# Editing a minibinder against a RidA family protein

One leucine in a loop of the target, a RidA family protein, met the starting minibinder in two ways: its backbone hydrogen-bonded to a binder strand, and it nestled against that strand's nonpolar side chains. All structures and outcomes here were predicted by computer, and none was checked by experiment.

Target sequence: MIRFFNPAGVVEPASLYSHAAATDQPVRWLHVSGQVGLAPNGLLREGFEAQLEQCFENLITTVRSDGMDVSNIVKLVIYVTPPPHEVVGAYREIRDRMMQGHPAAATYVGVTGLASPDLLVEVEAVAAASIAAE

Starting binder: DADRYILFVPIPPSALDSEDGDDEADYDRARAIAKERAKEFVRDEYGDDPSLRVSYEYDMLRGSGGSIWVQVNITVR

Modelled complex:
């Protein structure tokens, strides 16, 4: 299956993520476009935390629509517009809850802006599932 | 006080009539579509209440492939 690991000789992750995800087995891939804090009706959630929760809801809905689940997410990339050190605590708490403790590989980075100044966070992901022999 | 909402309305290229970027015509059409969607949102949230004072402000976000997102800032008093 997909193996999540932290190699010897690299400093341990500071939060619940993995340095790497790997597989030697055939997989089918799902690439999830960046999700923003918009509810299904187009309403923008108010504030960083609510927007991030909606990003994960949208991500998980997308992954489940293709017969996968949170455990299939191999890589997350999180883009934030507030100063990253100010929101990293909220990011970690929400990620850990929404990911159900699954330690996907992850990148967390501040950016100067997203498609609108009212968008505070964006989450993209890659998911994978083993291809069954039958 | 006032209730405020930010609504994003995606406008597919097929709803626009310009092939080579008459941006003002595309924006006018996108705004009209977004306004109707925003009115529907307000009706869903508040019903048909004639005492409401509603204002709409628009920001246009042109995406790749000729798509437009309209951000509608809605204030309900």
């Amino acid at each position: 299956m997909i193996r999540f690991f932290n190699p010897a000789g690299v400093v341990e992750p500071a939060s619940l993520y993995s340095h790497a995800a790997a597989t030697d087995q055939p997989v089918r891939w799902l690439h999830v476009s960046g999700q923003v804090g918009l509810a299904p009706n187009g309403l923008l959630r108010e504030g960083f935390e609510a927007q991030l929760e909606q990003c994960f809801e949208n991500l998980i809905t997308t992954v489940r629509s293709d017969g996968m689940d949170v455990s299939n997410i191999v890589k997350l990339v999180i883009y934030v517009t507030p100063p990253p050190h100010e929101v990293v605590g909220a990011y970690r708490e929400i990620r850990d809850r929404m990911m159900q403790g699954h330690p996907a590989a992850a990148t967390y980075v501040g950016v100067t802006g997203l498609a609108s100044p009212d968008l505070l966070v964006e989450v993209e992901a890659v998911a994978a599932a083993s291809i069954a022999a039958e | 006080d006032a209730d405020r909402y930010i609504l994003f309305v995606p406008i597919p290229p097929s709803a626009l009539d310009s092939e080579d970027g008459d941006d003002e015509a595309d924006y006018d059409r996108a705004r009209a579509i977004a306004k109707e969607r925003a009115k529907e949102f307000v009706r869903d949230e508040y019903g048909d209440d004639p005492s409401l004072r509603v204002s709409y402000e628009y920001d246009m976000l042109r995406g790749s492939g000729g798509s437009i997102w309209v951000q509608v800032n809605i204030t309900v008093r």

That leucine, L44, lay in a loop region running from V36, and the loop from A115 to L119 completed the site. On the binder's first strand, I6 and F8 made backbone hydrogen bonds to target L44 and G42, respectively, while Y5 and L7 rested against target L43. The binder's first helix contributed R37 and F41, its second strand L61, and its third strand Q71.

Each step edited the working design, meaning the best binder up to that point.

## Step 1: I to T at position 6, W to Y at position 69

With T6 and Y69, the binder ranked worse. Its I6 had lain against target L44 and D118, and W69, on the third strand, had grazed target L38. The variant could not be placed reliably. Both edits reduced nonpolar surface, a possible cause, but their effects could not be separated.

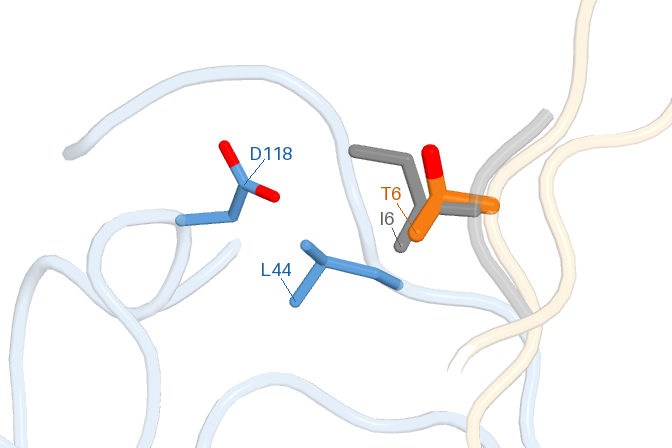
I to T at position 6 beside target L44 and D118, with the old side chain gray, the new one orange and target residues blue. The close-ups each come from a single predicted structure, whose polar contacts are dashed; the text follows the consensus of the predictions, so the two can differ.

## Step 2: L to V at position 61

Valine at position 61 had a large positive predicted effect. Both leucine and valine contacted target A115, so the contacts alone did not explain the gain. The shorter, beta-branched valine may have fitted the space better while also suiting the strand. This variant became the working design.

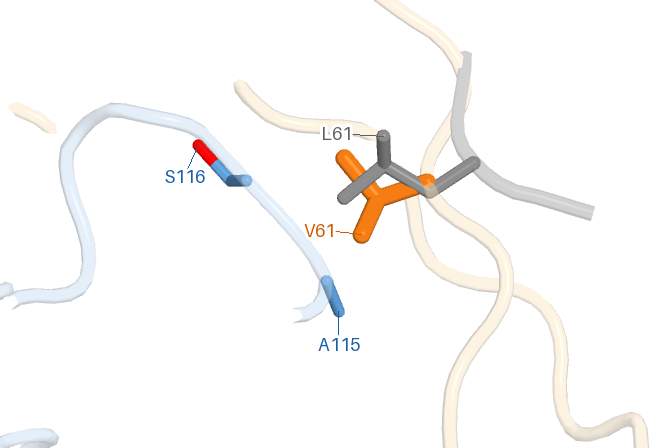
L to V at position 61, with target A115 and S116.

## Step 3: I to Y at position 6, W to I at position 69

Combining Y6 with I69 made the design rank far worse. Binder I6 had touched target L44 and D118, and W69 had leaned on target L38, but the variant had no dependable docked position. A bulky ring at 6 or the lost ring at 69 could have been responsible.

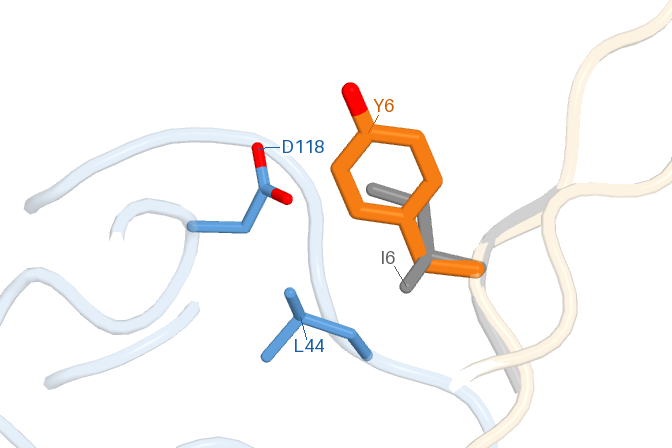
I to Y at position 6, overlaid on the earlier design's pose near target L44 and D118.

## Step 4: V to D at position 61

Aspartate at position 61 was expected to hurt greatly. Valine had sat against target A115, whereas the new complex was too uncertain to read. An alanine methyl group offers a carboxylate nothing in exchange for its lost water, which may explain the result.

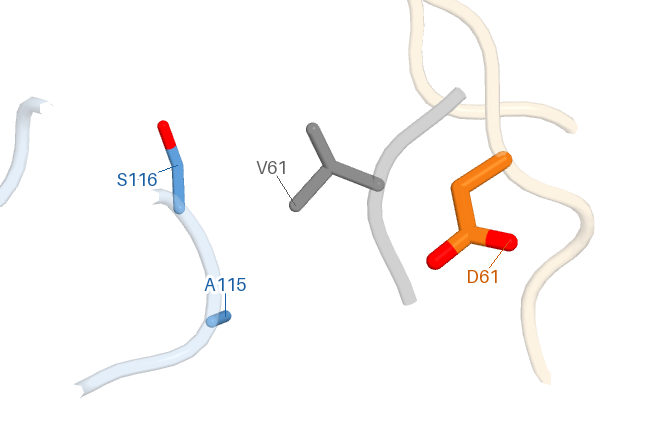
V to D at position 61, with target A115 and S116.

## Step 5: Q to N at position 71

The predicted effect of asparagine at position 71 was strongly negative. Glutamine had hydrogen-bonded to target S116 and D118, and no trustworthy arrangement emerged without it. Asparagine keeps the amide but is one methylene shorter, suggesting that reach mattered.

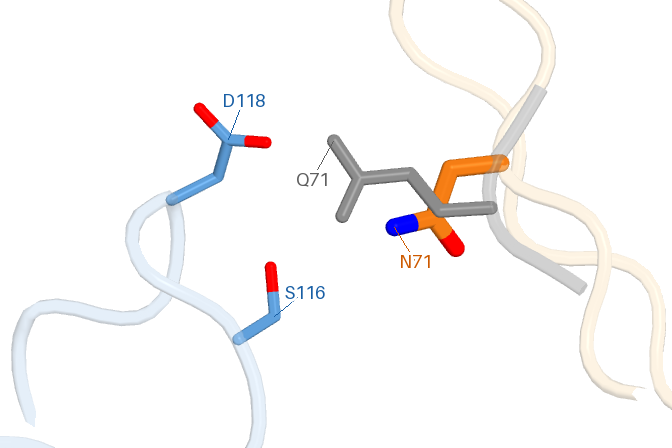
Q to N at position 71, with target S116 and D118.

## Step 6: F to I at position 41

With isoleucine at helix position 41, the modelled interface improved. Phenylalanine had contacted target L43, while isoleucine met both L43 and the target's N41. Binder L7 also regained the contact with L43 that it had made at the start. The smaller, branched side chain perhaps let helix and strand settle around this loop, and the edit was kept.

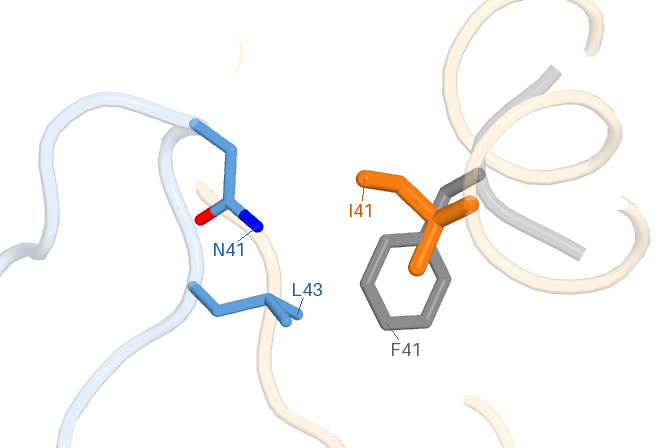
F to I at binder position 41, with target N41 and L43.

## Step 7: Y to H at position 5

Histidine at position 5 left the ranking essentially unchanged. Tyrosine had rested against target L43, which histidine only brushed, so close packing here seemed to contribute little. The working design retained Y5.

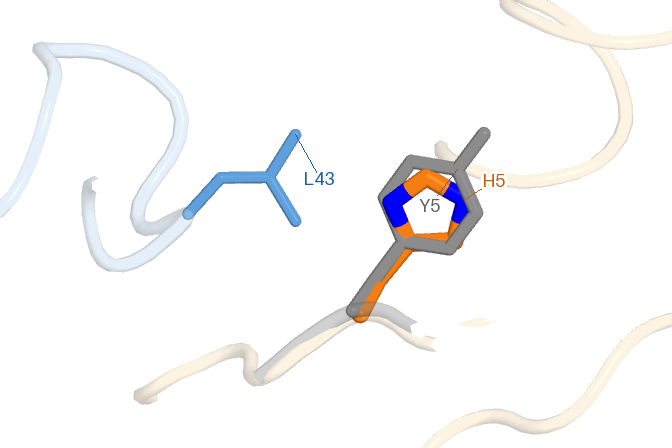
Y to H at position 5, with target L43.

## Step 8: D to R at position 59, G to F at position 63

Together, R59 and F63 were expected to help. Neither of these second-strand positions had held a steady contact before. Now R59 lay against target P117, and F63 reached target V36, A115 and L119.

Arginine's long hydrocarbon stem can cover a proline ring, and a phenyl group suits a cluster of aliphatic side chains. Either or both could have supplied the gain, and both were carried forward.

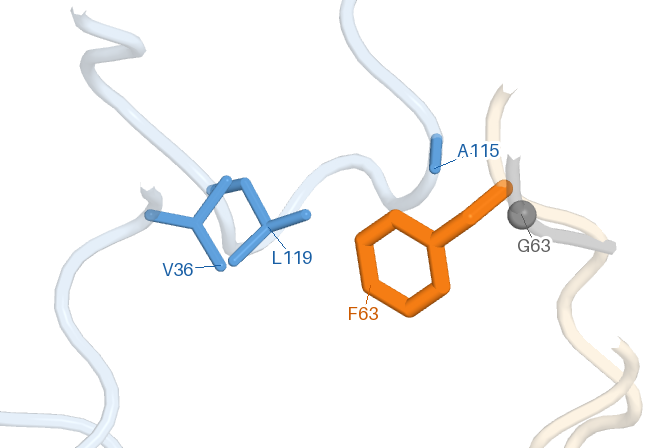
G to F at position 63, with target V36, A115 and L119.

## Step 9: I to A at position 6, R to V at position 62

The variant carrying A6 and V62 ranked worse. Alanine preserved the backbone hydrogen bond and packing with target L44 but lost isoleucine's contact with D118. Position 62 only skimmed target A115 before and after. The visible loss was thus at position 6, although removing the arginine could also have mattered.

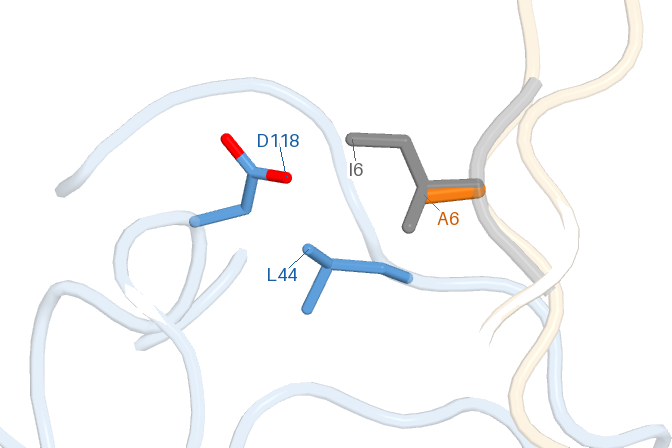
I to A at position 6, with target L44 and D118.

## Step 10: I to V at position 6, R to I at position 62

Introducing V6 and I62 had a negative predicted effect. Valine, just one carbon smaller than isoleucine, kept the interactions with target L44 yet fell short of D118. Binder I62, like arginine, hardly met target A115. Side-chain length at 6 was a plausible cause, but it was not isolated.

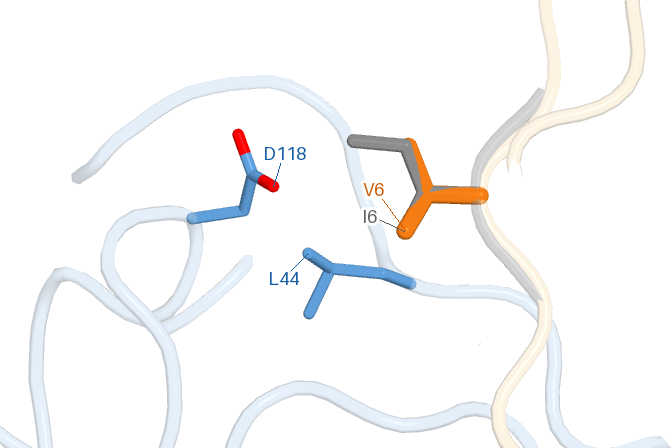
I to V at position 6, with target L44 and D118.

## Step 11: I to K at position 41

The modelled interface deteriorated with lysine at position 41. It stayed against target N41 and added a hydrogen bond to that residue's backbone, but gave up target L43. Binder Y5 also lost L43, and binder R37 lost its own bond to the N41 backbone. The new hydrogen bond apparently did not repay the disturbance around it.

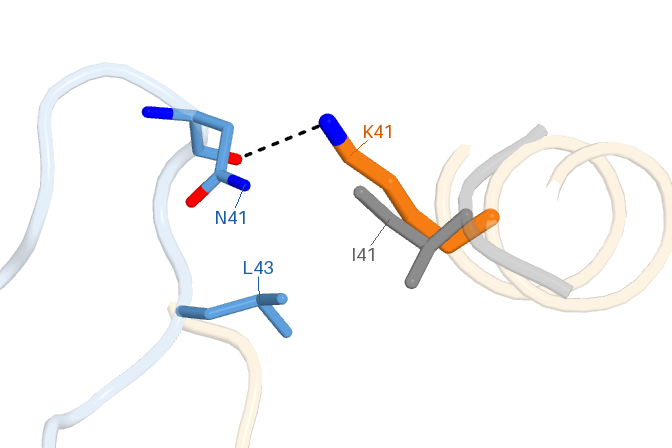
I to K at binder position 41, with target N41 and L43.

## Step 12: V to L at position 61

Restoring leucine at position 61 was expected to hurt. It now leaned on target S116, whereas valine had met A115. As in step 2, valine was favored, probably because the longer side chain fitted less comfortably against this loop.

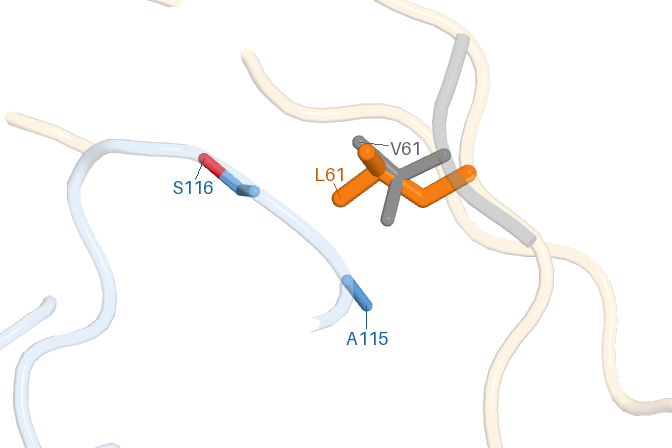
V to L at position 61, with target A115 and S116.

## Step 13: I to N at position 6, R to L at position 62

With N6 and L62, the design ranked worse. Asparagine maintained the backbone bond and packing with target L44, and replaced isoleucine's packing against D118 with a hydrogen bond. Position 62 remained at the fringe of target A115. The polar bond may not have offset the cost of taking an amide out of water, though the edit at 62 could have contributed.

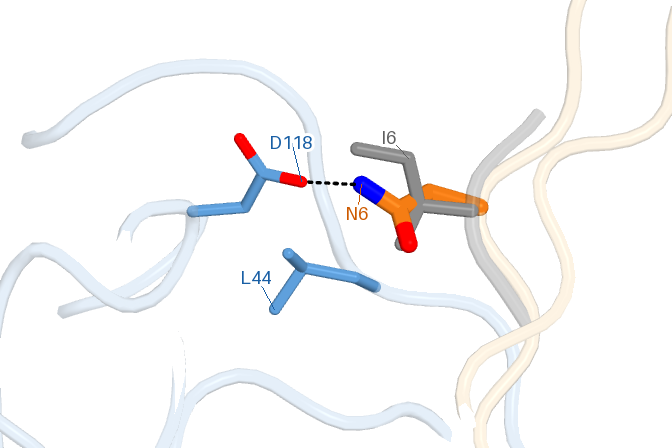
I to N at position 6, with target L44 and D118.

## Step 14: F to Y at position 8, R to D at position 59

Pairing Y8 with D59 had a large negative predicted effect. Binder F8 had nestled among target L38, L44, S116 and L119. Tyrosine kept the backbone bond to G42 and added a hydrogen bond to S116, but lost L119. Meanwhile, D59 gave up arginine's contact with target P117.

The hydroxyl may have shifted the ring in its largely nonpolar setting, and aspartate may have been unwelcome near target D118. Their shares of the loss remained unknown.

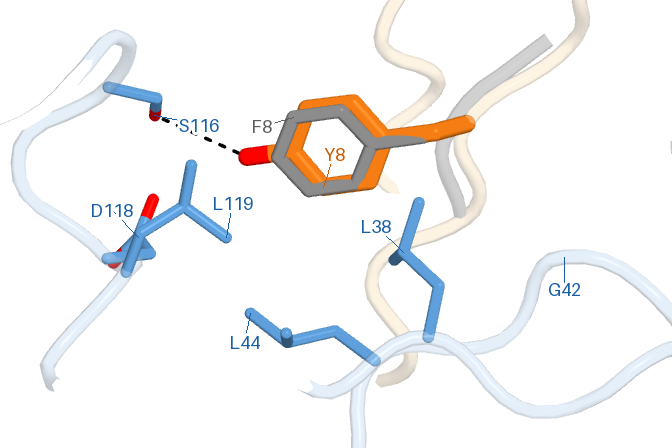
F to Y at position 8, with target L38, G42, L44, S116, D118 and L119.

## Step 15: F to V at position 8, R to M at position 62

The modelled interface deteriorated sharply with V8 and M62. Valine retained the backbone bond to target G42 and contact with L38, but no longer reached L44, S116 or L119. Binder I41 also lost target N41, while position 62 still only grazed target A115. An underfilled space among the leucines was the likeliest explanation, although neither edit was tried alone.

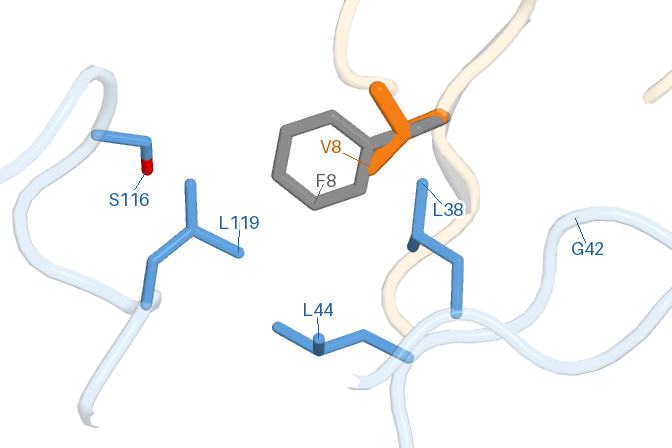
F to V at position 8, with target L38, G42, L44, S116 and L119.

## Step 16: Q to F at position 71

Phenylalanine at position 71 ranked far worse. The variant could not be positioned with confidence, and a phenyl ring cannot reproduce glutamine's hydrogen bonds to target S116 and D118. Together with step 5, this suggested a need for both polarity and length.

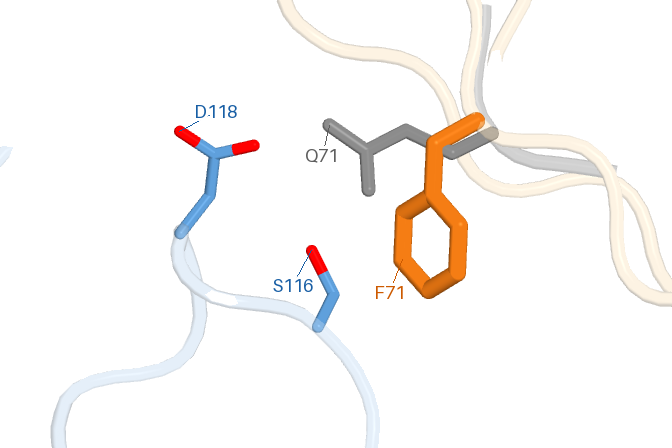
Q to F at position 71, with target S116 and D118.

## Step 17: L to H at position 7, R to N at position 37

The combination of H7 and N37 was expected to hurt. Histidine kept leucine's contacts with target G42 and L43 and gained a hydrogen bond to the backbone of target N41. Binder R37 had bonded to that backbone, but the shorter asparagine made no lasting contact. Losing this link from the helix, or placing a polar ring beside L43, may have outweighed the new bond.

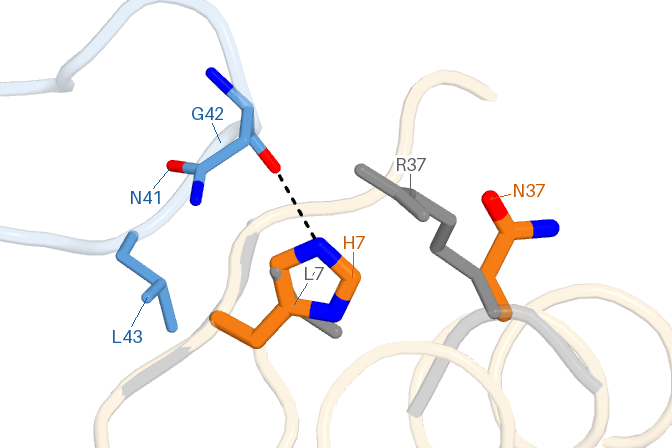
L to H at position 7 and R to N at position 37, with target N41, G42 and L43.

## Step 18: V to N at position 61, F to D at position 63

For N61 with D63, the predicted effect was strongly negative. Binder V61 had met target A115, and F63 had covered V36, A115 and L119, but neither replacement held a steady contact. Binder R59 gained a salt bridge to target D118, which apparently could not compensate for leaving the nonpolar patch uncovered.

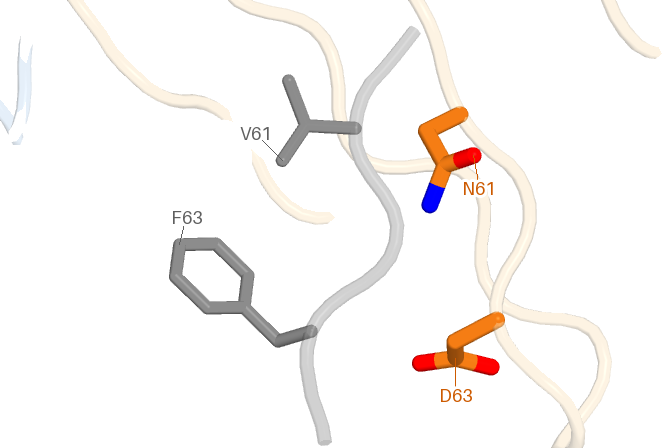
V to N at position 61 and F to D at position 63, with the old binder overlaid on the new pose and no target residue near enough to draw.

## The final design and what the target favored

The best design was the one from step 8, which ranked far better than the start and had a confidently predicted interface. It carried F to I at position 41, D to R at position 59, L to V at position 61 and G to F at position 63.

Final binder: DADRYILFVPIPPSALDSEDGDDEADYDRARAIAKERAKEIVRDEYGDDPSLRVSYEYRMVRFSGGSIWVQVNITVR

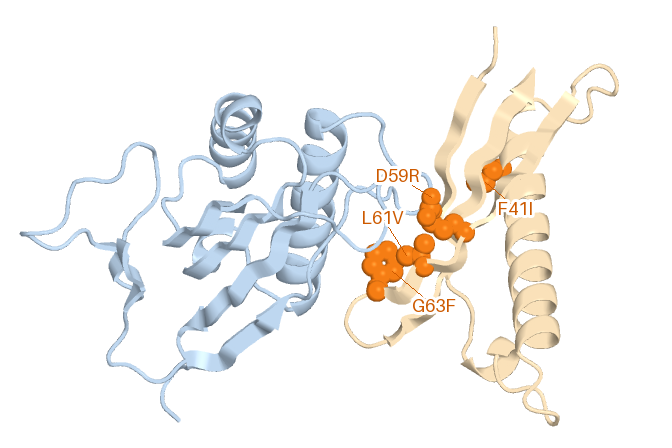
The final complex, with the target pale blue, the binder pale orange and side chains that differ from the start as orange spheres.

Along the target loop containing G42 and L44, the predictions favored a binder strand paired backbone to backbone, with isoleucine at 6 reaching target D118 and phenylalanine at 8 filling the space among L38, L44 and L119. Smaller or more polar replacements fared worse, though always alongside a second edit. Around target N41 and L43, the preferred binder had aliphatic side chains at 7 and 41 and a long hydrogen-bond donor at 37, while position 5 tolerated histidine.

At the target's A115 to L119 loop, the predictions favored a compact valine at binder position 61 and glutamine's long amide at 71, both supported by single edits. Arginine at 59 and phenylalanine at 63 helped as a pair. The changes to avoid were extra length or negative charge at 61, a shorter or nonpolar side chain at 71, and polar groups in place of nonpolar packing, even when the variant gained a hydrogen bond or salt bridge.